# A nanobody against a DUF4180 domain

How do you grip a surface where aromatic rings lie among small polar side chains and exposed backbone? Rings call for nonpolar company, while polar groups that give up water need new hydrogen-bond partners. That is the problem posed by our target, a DUF4180 domain-containing protein from Sphingopyxis.

Here is the target: MTPSHSYHLMDTDGPILAREGDTNDFLSAAWENSATWLAVPRERLAADFFHLPTGLLGAVAQKFQNYNVGLAILGDIEGEKAASKAFRDFVYETNQRRALWFVANETAFREKLDAQN

And here is our starting nanobody: EVQLVESGGGLVQPGGSLRLSCAASGRSDSPSSLGWYRQAPGKGRELVAGIRVAAGITGYADSVKGRFTISRDNAKNTLYLQMNSLRPEDTAVYYCAFTYRLPGTSRPKYETYWGQGTLVTVSS

Predicted starting complex, target first:
Amino acid sequence: MTPSHSYHLMDTDGPILAREGDTNDFLSAAWENSATWLAVPRERLAADFFHLPTGLLGAVAQKFQNYNVGLAILGDIEGEKAASKAFRDFVYETNQRRALWFVANETAFREKLDAQN
Amino acid sequence: EVQLVESGGGLVQPGGSLRLSCAASGRSDSPSSLGWYRQAPGKGRELVAGIRVAAGITGYADSVKGRFTISRDNAKNTLYLQMNSLRPEDTAVYYCAFTYRLPGTSRPKYETYWGQGTLVTVSS
């Protein structure tokens, strides 16, 4: 039987993911909601997450992959994409894969997830 | 309504093994997901290993891959964690958690039950 996917949407209000160690609470939320994907509004993420040289994004993504949880970042990131070609290219590439997505909102995320079921 | 009892913790030398058990009672239906968490002094709680039952997927913290194995016995409603090649940094209180789907059909809702914890100390 091919695994089906489900998701949990984090509240917009709540503790900010600012350090790699903060990732643990987000992964716990996915497990406590029996989710194979966690949708995280960008408001829950520190600015450093979107700045590739900090390494925060890479560390968070690796943790999610280790626990076999997909990660979707919800929200407008056009400013960040405009400010960094590296980030823009990363977003384009990762959105072609099945582990980490940047999408505008929950509706877009559900459509993308449903296309893979 | 669900009671979880952990056992199997203790003091062990580095390189040793322990097997944690978590027996659940109070429900006859299957949980949606199961997990072992740990919390070392001064640190946040970390999911160590988990099972998503319907998907058949397990997940492990990177620091325990290849050393720890999560498993379950459905007939006994018991969750296990086999811990091999233990290191001092594995020292923590270990908690089991069972997550059940609540009645309802429009959006899935879940409730998680936690054990009281069992201490694992890895020291020479």

Numbering runs sequentially along each chain, with no antibody scheme. Every structure and binding effect here is a computer prediction, and none is measured. Each candidate is built on the best design so far, the template, and compared with it.

## CDR2 and the target's tryptophan

We begin in CDR2. With G50->L introduced, the predicted affinity for the target falls sharply. The binder's glycine only grazes target W31, and with leucine there, no reliable complex emerges. We have no new contacts to inspect, but crowding is a reasonable suspicion.

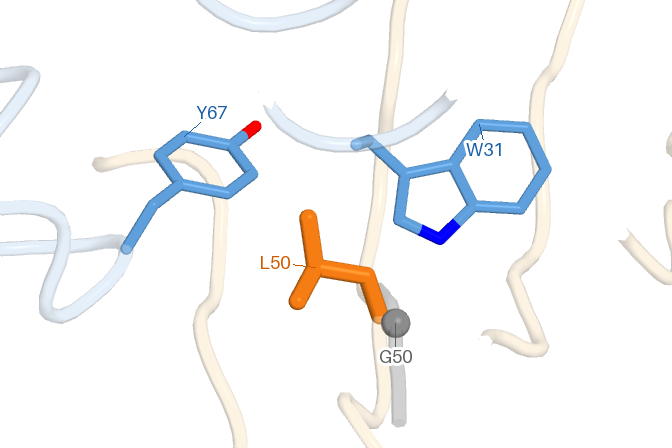
G50->L near target W31 and Y67, with the old side chain gray, the new one orange and target residues blue. The close-ups each come from a single predicted structure, whose polar contacts are dashed; the text follows the consensus of the predictions, so the two can differ.

Next comes R52->N, also in CDR2, and it is predicted to outperform the template by a wide margin. The arginine rests on target W31 and T36 and hydrogen-bonds to the backbone of A35, Y67 and N68. Asparagine keeps the W31 contact and bonds to the backbone of target S34 instead. Binder S33 gains a bond to S34 too, and binder R107 no longer sits near the like charge of target R110.

Notice that giving up hydrogen bonds need not hurt. A short, neutral amide probably costs less to bury than a long, charged arginine. This candidate becomes the template.

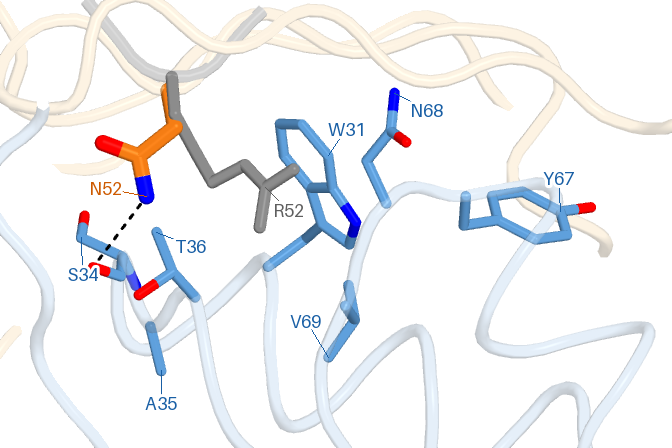
R52->N among target W31, S34, A35, T36, Y67, N68 and V69.

## The CDR2 and CDR3 loops

Now we pair G50->V with Y110->N in CDR3. What they produce is much weaker predicted binding. Valine presses on target W31, while asparagine keeps the tyrosine's contact with target N33 but loses S34. Framework Y37 picks up target S28 and W31, and framework A61 and K65 lose their packing on target Y67 and N66. The binder seems to shift, but we cannot divide the blame between the substitutions.

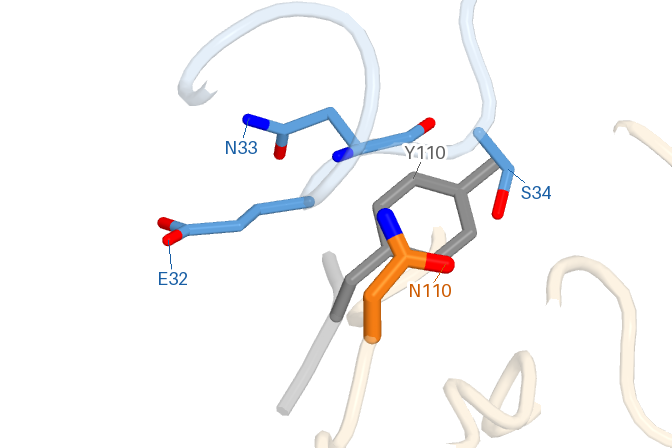
Y110->N beside target E32, N33 and S34.

We assess A54->H in CDR2, and the model has it performing like the template. Alanine has no lasting target contact, whereas histidine lies against target S4 and hydrogen-bonds to it. Perhaps a bond at the edge of the site is worth little more than the one to water it replaces. We keep the alanine.

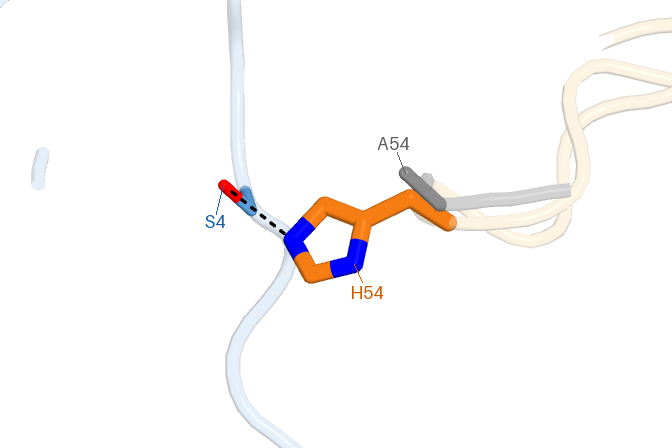
A54->H next to target S4.

Judged against the template, the Y110->P candidate has a far looser predicted hold. Proline still meets target N33 but, unlike tyrosine, misses S34. Binder R101 gains a bond to the N33 backbone, and binder A61 leaves target Y67. I read this as the loss of a broad ring over the helix end, possibly compounded by proline constraining CDR3.

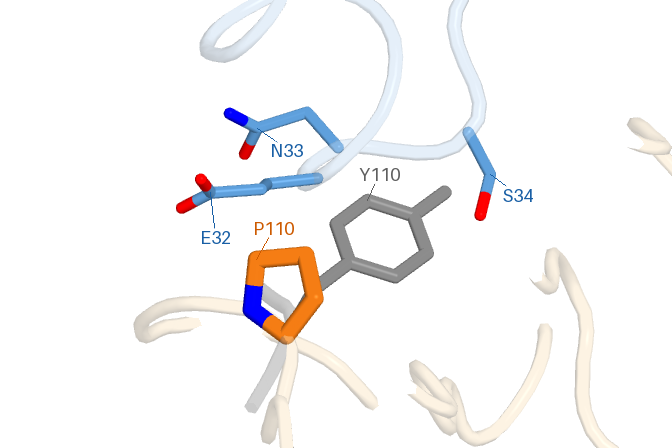
Y110->P beside target E32, N33 and S34.

## Around the end of the target helix

For T99->L, in CDR3, the model reports severely impaired binding. Threonine sits against target E32, and leucine extends that contact to N33 and S34. Binder Y60 gains a backbone bond with target N66, but binder S33 loses its bond to the W31 backbone. A bulky hydrocarbon seems to suit this polar spot poorly, and may push its neighbor off a useful partner.

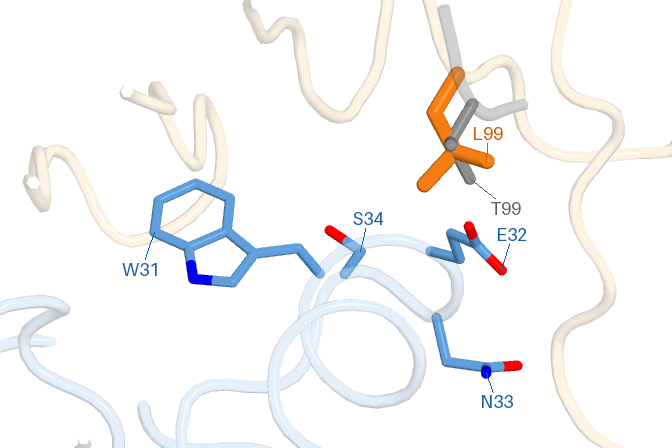
T99->L among target W31, E32, N33 and S34.

With S33->D introduced in CDR1, predicted affinity drops steeply. The binder's serine hydrogen-bonds to target S34 and the backbone of W31. Aspartate touches both residues but bonds to neither. Binder S32 gains a backbone bond to target S34, while binder T99 loses target E32. The chemistry offers a likely reason: a hydroxyl can donate to a backbone carbonyl, but a carboxylate cannot, and it is costly to bury.

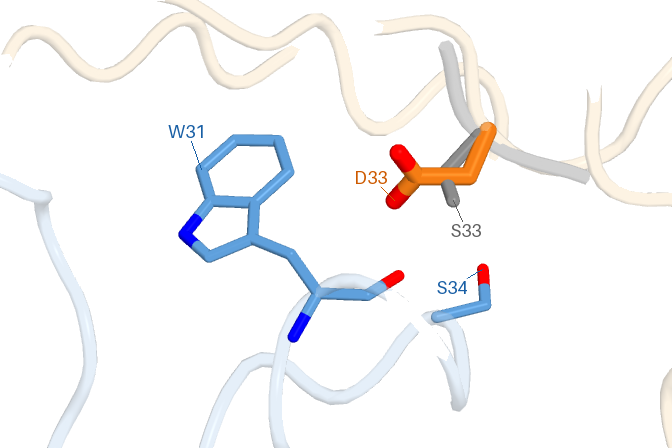
S33->D against target W31 and S34.

## Along CDR2

Our next candidate combines G50->V and I57->P, and its predicted standing is far below the template's. Binder G50 lies by target W31, and binder I57 rests on target T36 and N68. With both replaced, the model cannot place the nanobody with confidence. Added bulk or a kinked backbone could be responsible, and this pair cannot tell us which.

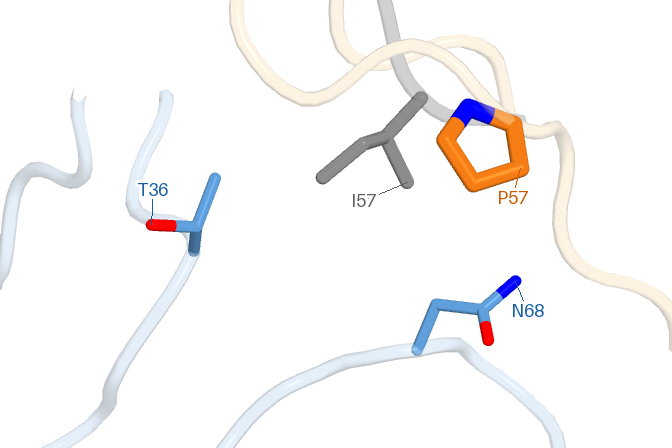
I57->P near target T36 and N68.

What T58->E produces is essentially unaltered predicted binding. Threonine and glutamate both hydrogen-bond to target N68 through their own backbone. The side chain apparently matters little, and the template keeps its threonine.

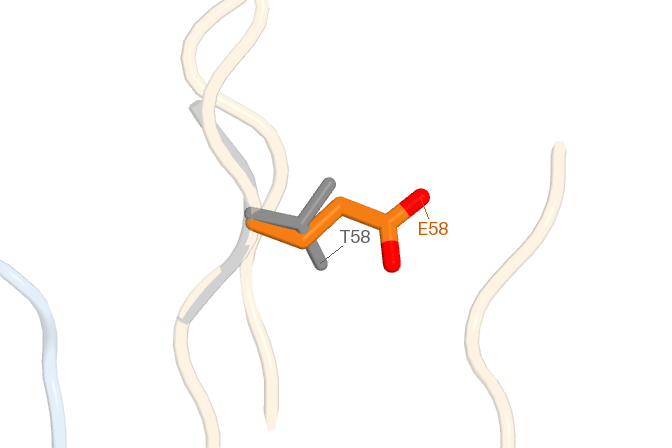
T58->E, with no target residue close enough to be drawn.

We assess A55->D, and it is predicted to underperform the template badly. The alanine only skims target P3, S4 and T36, yet aspartate leaves us with no dependable bound structure. A larger, charged group may not fit this turn of the loop, though no contacts are available to confirm that.

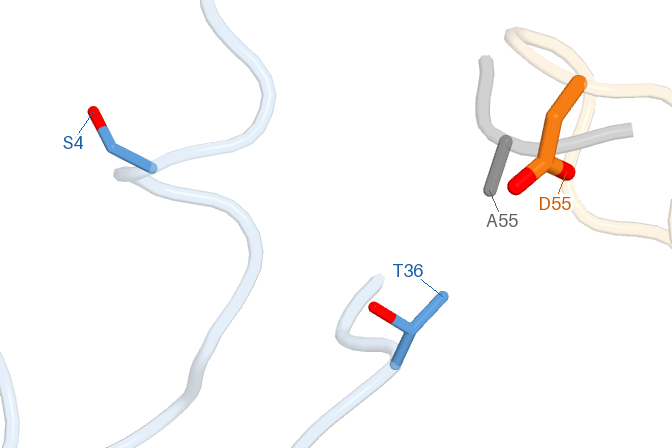
A55->D near target S4 and T36.

Judged against the template, the G50->A candidate's modelled grip is looser. Glycine's glancing contact with target W31 becomes real packing, with no other contact changed. So even a methyl group carries a cost. Together with the leucine and valine candidates, that suggests this position needs either empty space or glycine's backbone freedom.

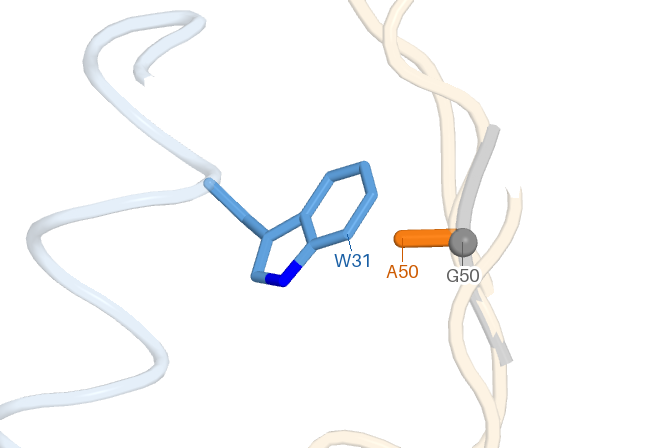
G50->A against target W31.

## Where the binder's loops meet the target's

For A54->E together with T99->S, the model reports improved binding. Glutamate brushes target S34, where alanine had no steady partner. Serine keeps threonine's packing on target E32 and adds a hydrogen bond to its backbone, perhaps because shedding a methyl lets the hydroxyl turn.

Nearby, binder S32 and N52 gain contacts with target S34, while binder S33 loses its bond to it and binder I57 leaves target T36. This candidate cannot separate the substitutions, and both enter the template.

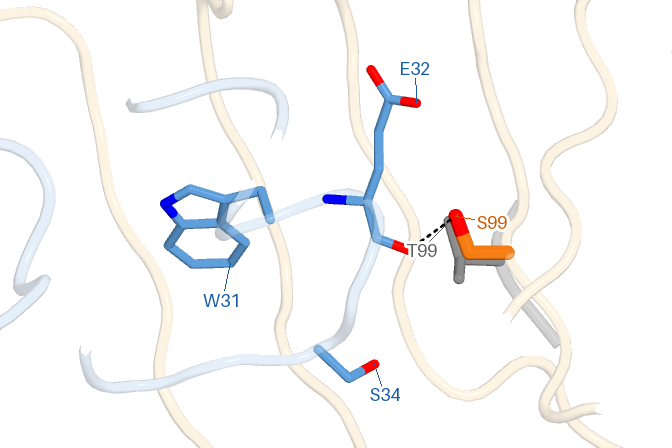
T99->S near target W31, E32 and S34.

With Y110->R introduced, the computed affinity falls. Arginine lies on target N33 and bonds to its backbone, but loses tyrosine's contact with S34. Binder S32 gains a bond to target S34, while the salt bridge from binder R107 to target E106 disappears. Every replacement for this tyrosine has lost the S34 contact, which suggests that the ring's breadth matters.

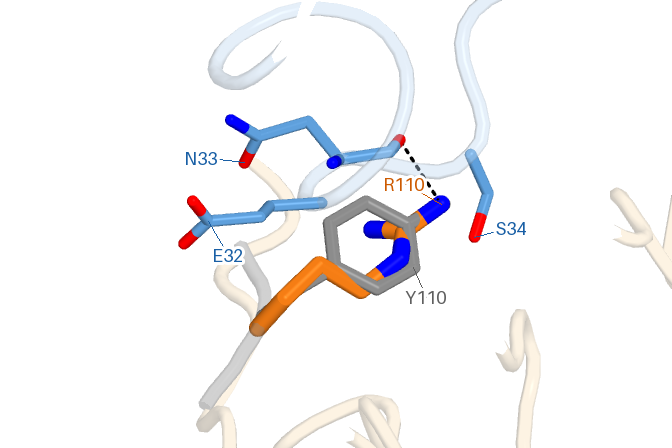
Y110->R beside target E32, N33 and S34.

The E54->S candidate is predicted to match the template. Glutamate grazes target S34, serine grazes S4 and S34, and binder I57 picks up target P3. The glutamate stays, but it appears dispensable, which points to S99 as the likelier source of the earlier paired gain.

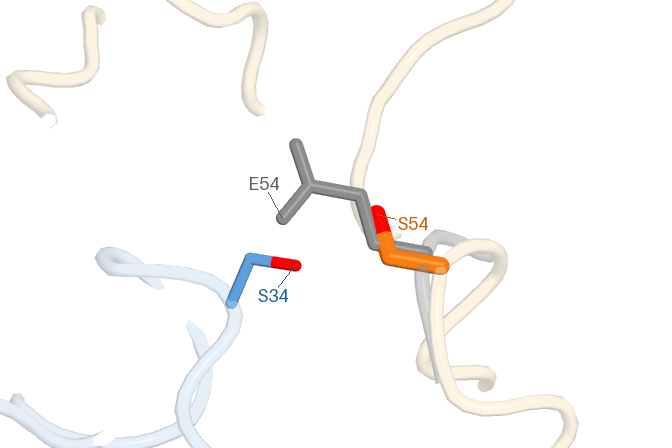
E54->S near target S34.

What A55->G produces is tighter predicted binding. The position itself hardly engages, with alanine brushing target P3 and T36, and glycine S4 and T36. Look at the neighbors, though. Binder L34 gains a backbone bond to target W31, binder I57 settles on W31, and binder N52 bonds to the backbone of target A35, while binder S32 gives up its backbone bond to target S34.

Glycine plausibly lets CDR2 seat more closely, which also fits the aspartate result. This becomes the template.

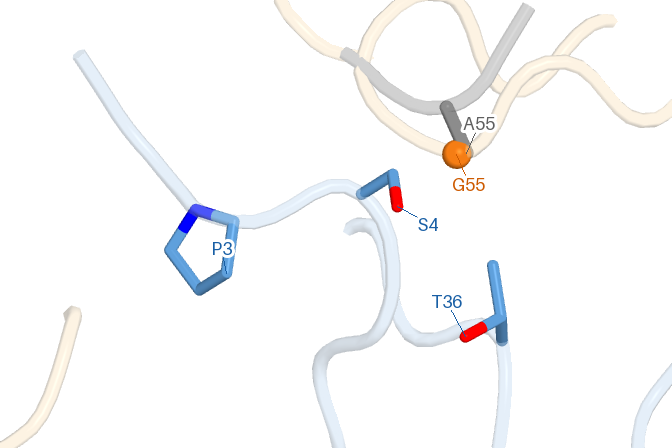
A55->G near target P3, S4 and T36.

We assess I57->P with T58->P, and the candidate is predicted to fall far short of the template. Isoleucine covers target W31, T36 and N68, whereas proline barely reaches N68. Position 58 keeps its backbone bond to N68. Binder D62 gains a bond to target N66, but binder S33, N52 and K65 all lose contacts. Lost packing and a distorted strand are both plausible causes, and neither proline is tested alone.

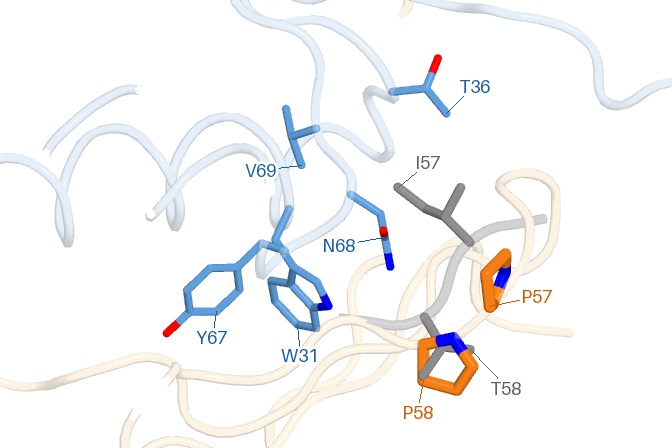
I57->P and T58->P near target W31, T36, Y67, N68 and V69.

## What this target asks of a binder

The best design carries R52->N, A54->E, A55->G and T99->S. It has a confidently modelled interface and is predicted to bind far better than the starting nanobody.

Here is its sequence: EVQLVESGGGLVQPGGSLRLSCAASGRSDSPSSLGWYRQAPGKGRELVAGINVEGGITGYADSVKGRFTISRDNAKNTLYLQMNSLRPEDTAVYYCAFSYRLPGTSRPKYETYWGQGTLVTVSS

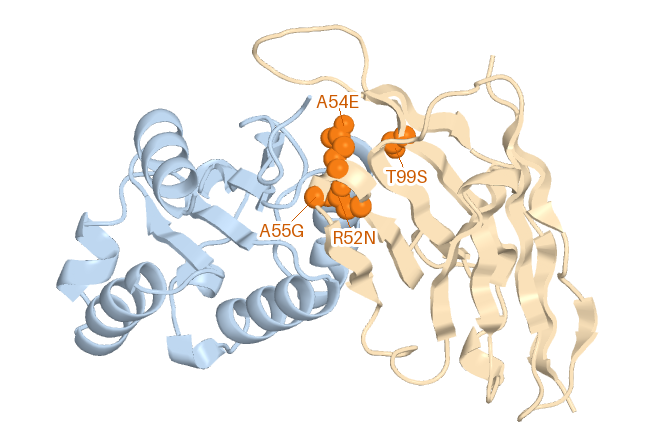
The final complex, with the target pale blue, the binder pale orange and side chains that differ from the start as orange spheres.

The predictions favor an interface centered on target W31 and the backbone that follows it. They prefer compact, neutral hydrogen-bond donors there: serine at binder position 33, asparagine at 52 and probably serine at 99. Larger binder side chains supply the packing, with L47 on target W31 and Y67, I57 on W31, T36 and N68, and Y110 over N33 and S34. Binder R107 pairs with target E106, although neither it nor L47 was varied.

Glycine is favored at binder positions 50 and 55, while 54 accepts varied side chains and 58 tolerates glutamate. The predictions argue against adding bulk at 50 or 99, placing charge at 33, 52 or 55, and replacing Y110, and every candidate with a new proline fares poorly. On this surface, they reward small residues that appear to let the loops settle against the target's backbone.